# Tuning a minibinder against methionine--tRNA ligase

The starting design is a helical minibinder of 68 residues that rests its first helix, third helix and C-terminal tail against methionine--tRNA ligase from Bacillota. Every structure and outcome here is a computed prediction, not a laboratory measurement.

Target: MNEDIKIEPISEEFVDFETFSKSDFRVVKIKDCVAVPKSTKLLQFTLDDGTENERTILSGIHAYYEPEDLIGKNVIAILNLPPRKMMGIDSCGMLLSAVYNVGEEEKLHLMIVDENIPAGAKLY

Starting design: SEEEREIREFFEILIDDLMLYAEEEGDERLKELLRRVARYFEEDKREALRIAERIYEKYADDMYRRYR

The predicted pose of the binder on its target:
């Protein structure tokens, strides 16, 4: 019963270090989170990325989280993706989640990290 | 009119999202369908919006899967 965990196999292809190093992964703090009107899938995040400006990212994780449970959390994001518009809103980056299956049910966990890490701290 | 402006704005939002998805997937059939719906919009704005909404609902789960 509880032994039906399925995890995607590790990629057999290597990425070179230079390419990997171009990705800008950081800890960001969730300042606000709201459901996107007319979308059952999207949450809109207002994030502290360690700069003077607020950052907006949209994520399709509403099925797994209620907005009020996420406000104040530190999470991991890639910040240097080109903006991608979703439901008329520019999403500037992507929050990282871990995904696996238990039987036919997909499980998702947003990468919530230590609350004491300053917003904008870079991952290496 | 105000209503027509709101219908056009939401229609464009839906079509733009679907087109971005179709580009990401390399789905040429969906791209052509979306172009036809966009052309139809000038003939019947409300029906074109309803069609776009149905297409959006069909692809909703897949469209944002990579953005989780």

From helix 1, the binder's F10, I13 and L14 gather around target M87, while its D17, L20 and E24 follow the stretch back to target R84. From helix 3, binder Y56 meets target M87, binder Y64 lies against target L42 and M86, and binder D61 and R65 form salt bridges with target K41 and E106, respectively. The tail ends beside target G60. Each trial alters the working design, meaning the best one so far.

## 1. D61E

In your opinion, does D61E push affinity up or down? Neither way, the prediction suggests.

The longer acid keeps the salt bridge to target K41 but also sits near the like charge of target E106. Its extra reach brings no evident benefit, and the binder keeps D61.

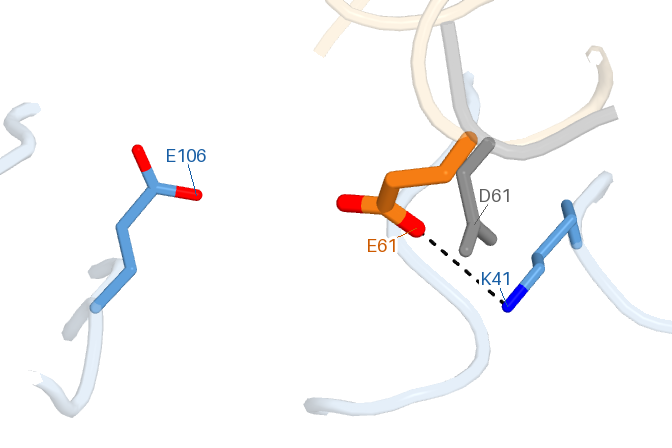
D61E beside target K41 and E106, with the old side chain gray, the new one orange and target residues blue. In every panel, a dashed line is a polar contact in that particular model; a bond that most other predictions lack is treated as absent in the text.

## 2. D17W

Would you call D17W a gain or a loss for binding? It is a large predicted loss.

Binder D17 rests against target M86 and hydrogen-bonds to the backbone of target M87. With tryptophan, the binder cannot be placed reliably, so there are no new contacts to read. Plausibly the bulky ring cannot fit where the small acid meets the backbone. D17 stays.

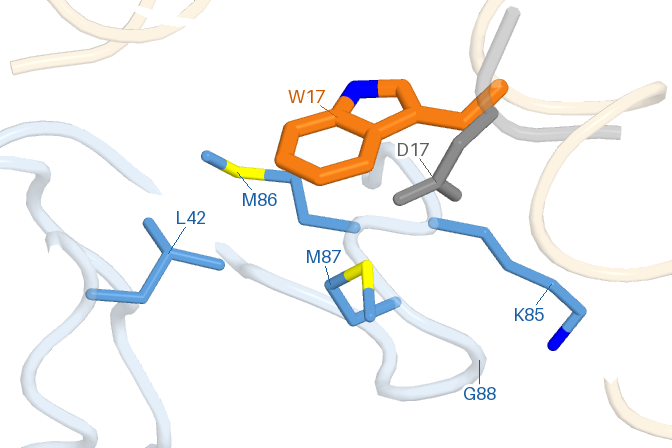
D17W with target L42, K85, M86, M87 and G88.

## 3. D17S+L20Q+Y67R

How would binding shift if the binder took on D17S+L20Q+Y67R? It is expected to weaken.

The binder adopts a different pose. Its S17 only grazes target K38 and M87, and Q20 loses the leucine's contact with target R84. In the tail, Y67 engages target S59, G60, R84 and M86, whereas R67 merely brushes target K38. The blame cannot be assigned to any one substitution, and none is kept.

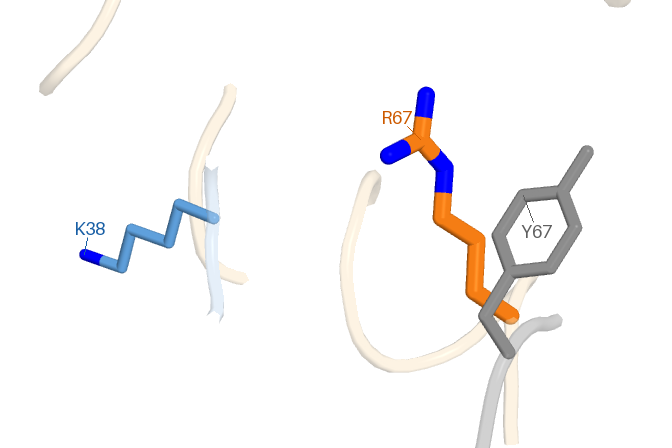
Y67R near target K38, with the old binder laid onto the new pose.

## 4. A60E

Does A60E bring stronger binding than the working design has? Yes, stronger binding is predicted.

The alanine on helix 3 hardly reaches target K41. Glutamate lies along the target loop of S39, T40 and K41, hydrogen-bonding to S39 and T40 and to the backbone of T40 and K41. Hydroxyls and backbone amides are good partners for a carboxylate, which probably explains the gain. Binder Y67 also picks up contact with target M94. A60E joins the working design.

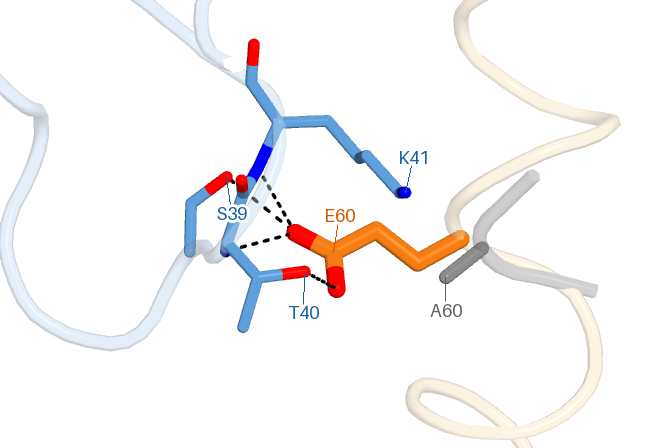
A60E with target S39, T40 and K41.

## 5. F10D

Where would you sort F10D: stronger binder, weaker binder or no change? The prediction puts it under no change.

On helix 1, the phenylalanine leans on target K38 and M87. Aspartate gives up that packing for a salt bridge to K38, apparently an even trade. The binder keeps F10.

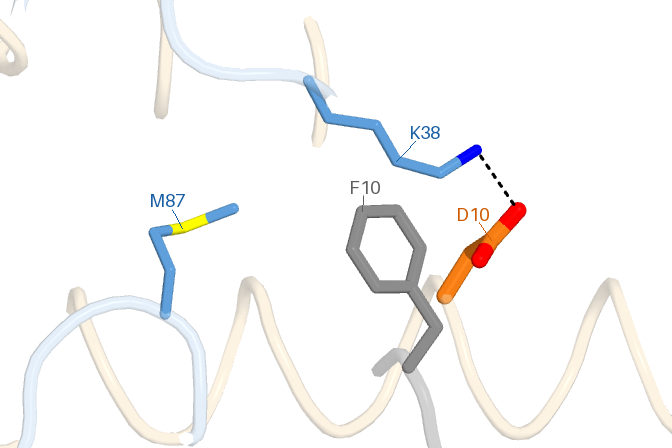
F10D with target K38 and M87.

## 6. L14I+E60T+D61Y

If the working design acquired L14I+E60T+D61Y, which way would binding move? Sharply downward, as modelled.

Binder I14 loses steady contact with target M87. T60 touches target K41 but lacks the glutamate's hydrogen bonds, and Y61 exchanges the salt bridge to that lysine for a hydrogen bond to target E106. The tail also loses contacts with target M94 and Y64. Removing both acids from this part of helix 3 is a likely cause, though no substitution is isolated. The set is dropped.

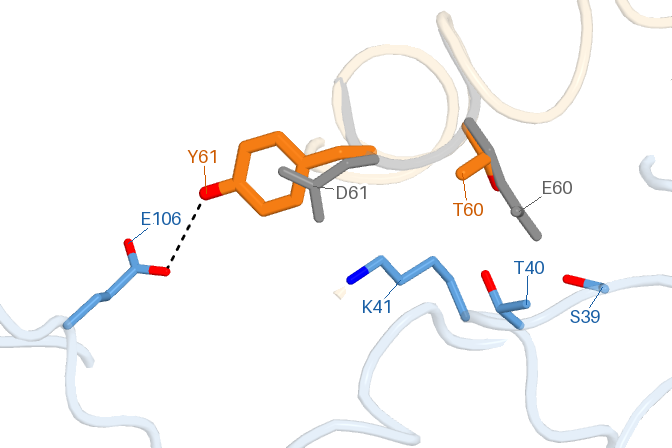
E60T+D61Y with target S39, T40, K41 and E106.

## 7. F10V

Do you think F10V raises affinity or lowers it? Computed affinity stays about level.

Valine still meets target K38 but falls short of target M87. Elsewhere, binder D17 gains contact with that methionine, while binder Y67 parts from target M94. A large ring seems dispensable here, but the working design is unchanged.

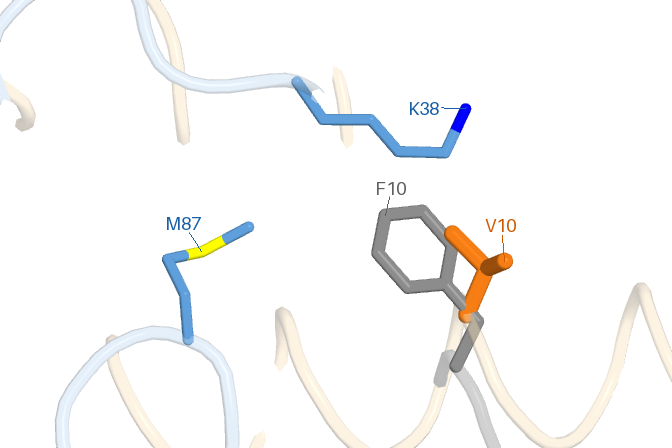
F10V with target K38 and M87.

## 8. F10Y

Is F10Y a gain or a loss, in your view? In the prediction, it is a wash.

Tyrosine likewise touches target K38 and not M87, and binder R68 loses its hydrogen bond to target Y64. Neither missing contact appears to count for much. F10 remains.

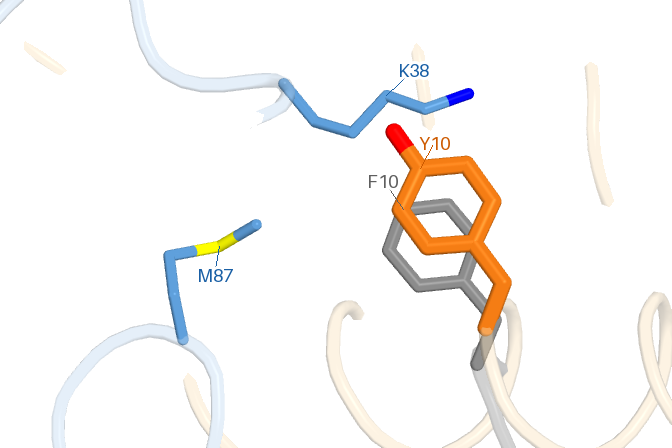
F10Y with target K38 and M87.

## 9. D17S+L20Q+E60A

What would happen to binding with D17S+L20Q+E60A? It is predicted to weaken greatly.

Returning binder position 60 to alanine erases its hydrogen bonds to the target loop, and S17 loses the aspartate's hold on target M86 and the M87 backbone. Binder Q20 stays against target R84 and bonds to the backbone of target K85, while binder Y56 bonds to target S39, but these evidently do not compensate. Trial 4 suggests that E60A accounts for part of the loss. Nothing is carried forward.

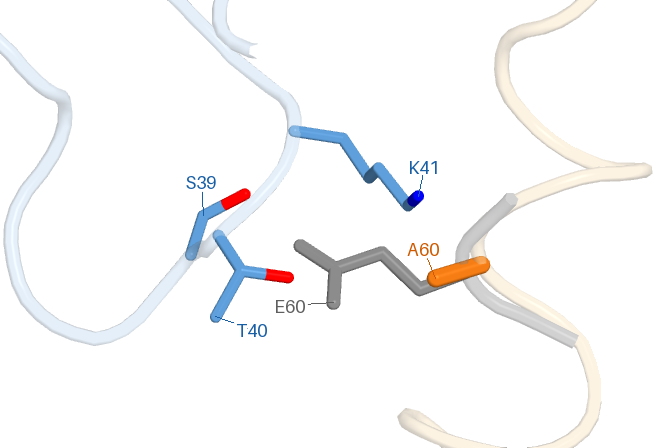
E60A with target S39, T40 and K41.

## 10. L14V

Does L14V make the working design bind more tightly? No, modelled binding is about the same.

The leucine on helix 1 sits against target M87, which the shorter valine only skims. Other binder residues around that methionine may make the contact expendable. L14 is retained.

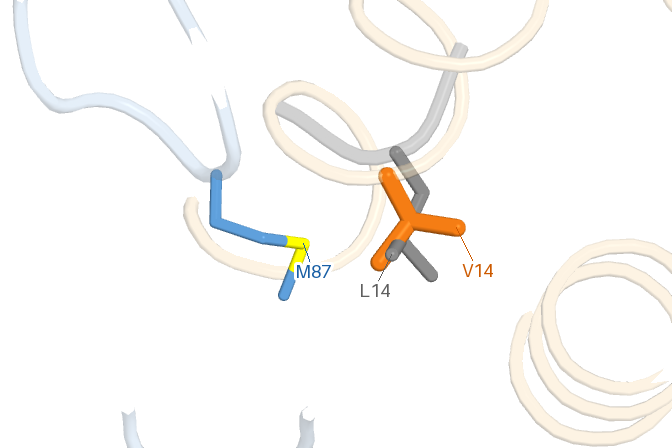
L14V with target M87.

## 11. Y67W

Which bin does Y67W belong in: stronger, weaker or unchanged? It is a stronger binder, by prediction.

Like the tyrosine, this tail tryptophan lies against target R84 and M86 and makes a backbone-to-backbone hydrogen bond with target G60. It loses hydrogen bonds to target S59 and R84 and contact with target M94, so the contacts alone do not explain the gain. Perhaps the broader ring covers the arginine and methionine better. Y67W enters the working design alongside A60E.

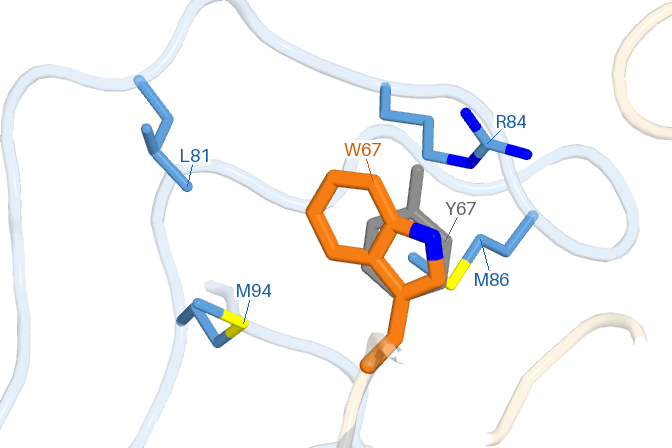
Y67W with target L81, R84, M86 and M94.

## 12. D62E

Suppose the working design acquires D62E: where does binding go? It is expected to stay flat.

Neither acid makes lasting contact with the target from this spot on helix 3, and the charge is the same. The binder keeps D62.

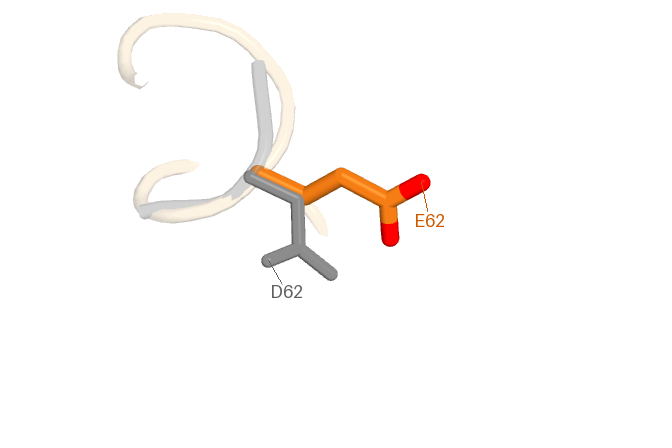
D62E, with no target residue close enough to be drawn.

## 13. I15M+Y56F+R66P

How would binding respond to I15M+Y56F+R66P? It is predicted to strengthen.

The contacts offer little explanation. Binder position 15 has no steady target contact before or after, F56 meets target M87 as the tyrosine does, and P66, like the arginine, only grazes target M94. Proline might stiffen the tail, or phenylalanine might better suit the nonpolar methionine, but the credit cannot be divided. All three pass into the working design.

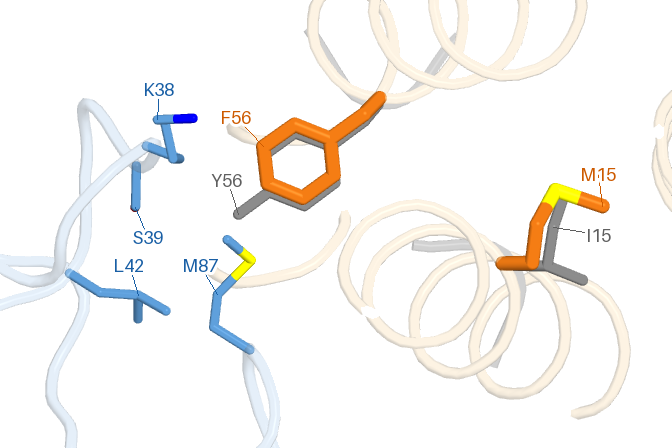
I15M+Y56F with target K38, S39, L42 and M87.

## 14. R68E

Does R68E improve on the working design? No, computed binding weakens.

The binder's terminal arginine stretches across target G60, I61 and L108 and forms a salt bridge with target E106. Glutamate finds no steady partner, plausibly because it is shorter and repelled by E106. Binder W67 also loses its contacts with target G60, R84 and M86. Binder P66 settles against target G60 and I61, and binder Y64 against target M87, without making up the difference. R68 stays.

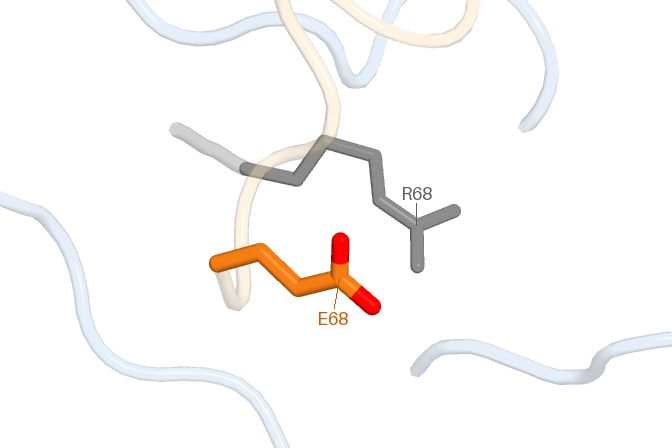
R68E, with the old binder laid onto the new pose and no target residue close enough to be drawn.

## 15. F10Y

Now that the working design has changed, would you expect F10Y to move affinity up or down? Once more, the prediction shows little movement.

As in trial 8, tyrosine keeps contact with target K38 and gives up target M87. F10 is retained.

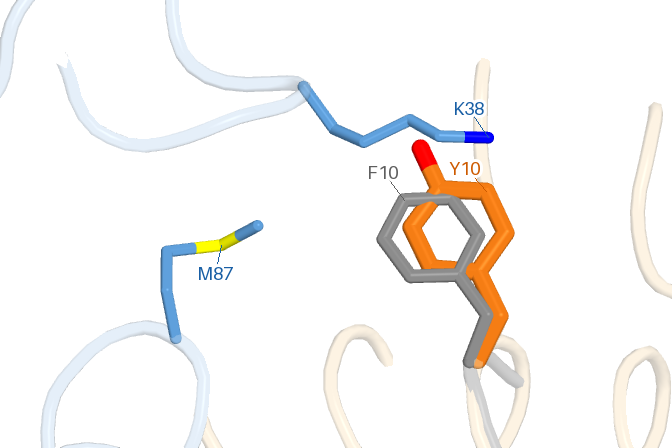
F10Y with target K38 and M87.

## 16. F10N+D17E+D61N

Would you judge F10N+D17E+D61N a gain or a loss? It is a heavy loss in modelled binding.

Binder N10 scarcely reaches target K38, and N61 touches target K41 without a salt bridge. E17 preserves the hydrogen bond to the backbone of target M87, yet binder I13, L20 and Y64 lose contact with target G88, R84 and M86, respectively. The longer acid may nudge the binder outward, and the missing charge at position 61 may add to the cost, but neither is tested alone. The set is discarded.

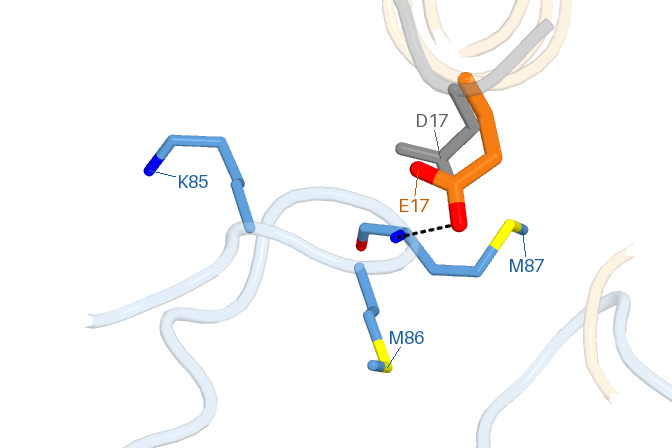
D17E with target K85, M86 and M87.

## The resulting design

The best design carries I15M+Y56F+A60E+R66P+Y67W. It is predicted to bind far better than the start, with a confidently modelled interface.

Final design: SEEEREIREFFEILMDDLMLYAEEEGDERLKELLRRVARYFEEDKREALRIAERIFEKYEDDMYRPWR

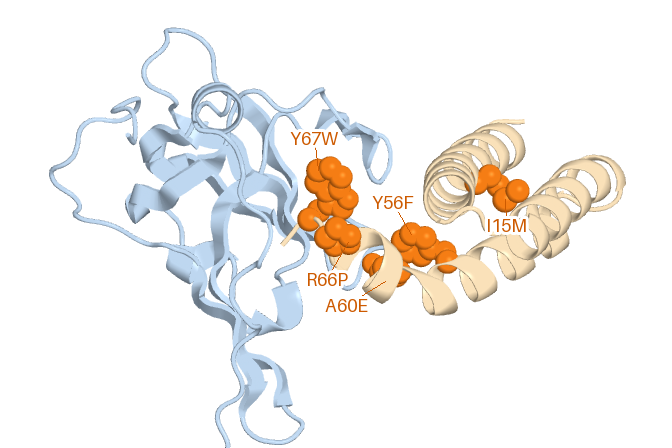
The whole final complex, with the target pale blue, the binder pale orange and the side chains that differ from the start as orange spheres.

## What this target wants from a binder

The predictions favor a glutamate at binder position 60 to hydrogen-bond with the target loop from S39 to K41, beside an acid of either length at 61 to pair with K41. In the tail, they favor tryptophan at 67 against target R84 and M86, and arginine at 68 reaching target E106. Aspartate at binder position 17 appears well suited to the backbone of target M87, with nonpolar binder residues around that methionine's side chain. Binder M15, F56 and P66 are supported only as a group.

Binder position 10 tolerates aspartate, valine or tyrosine, and conservative changes at 14 and 62 make little difference on their own. The predictions argue against a bulky ring at 17, an acid at 68, and combinations that strip the acids from 17, 60 or 61.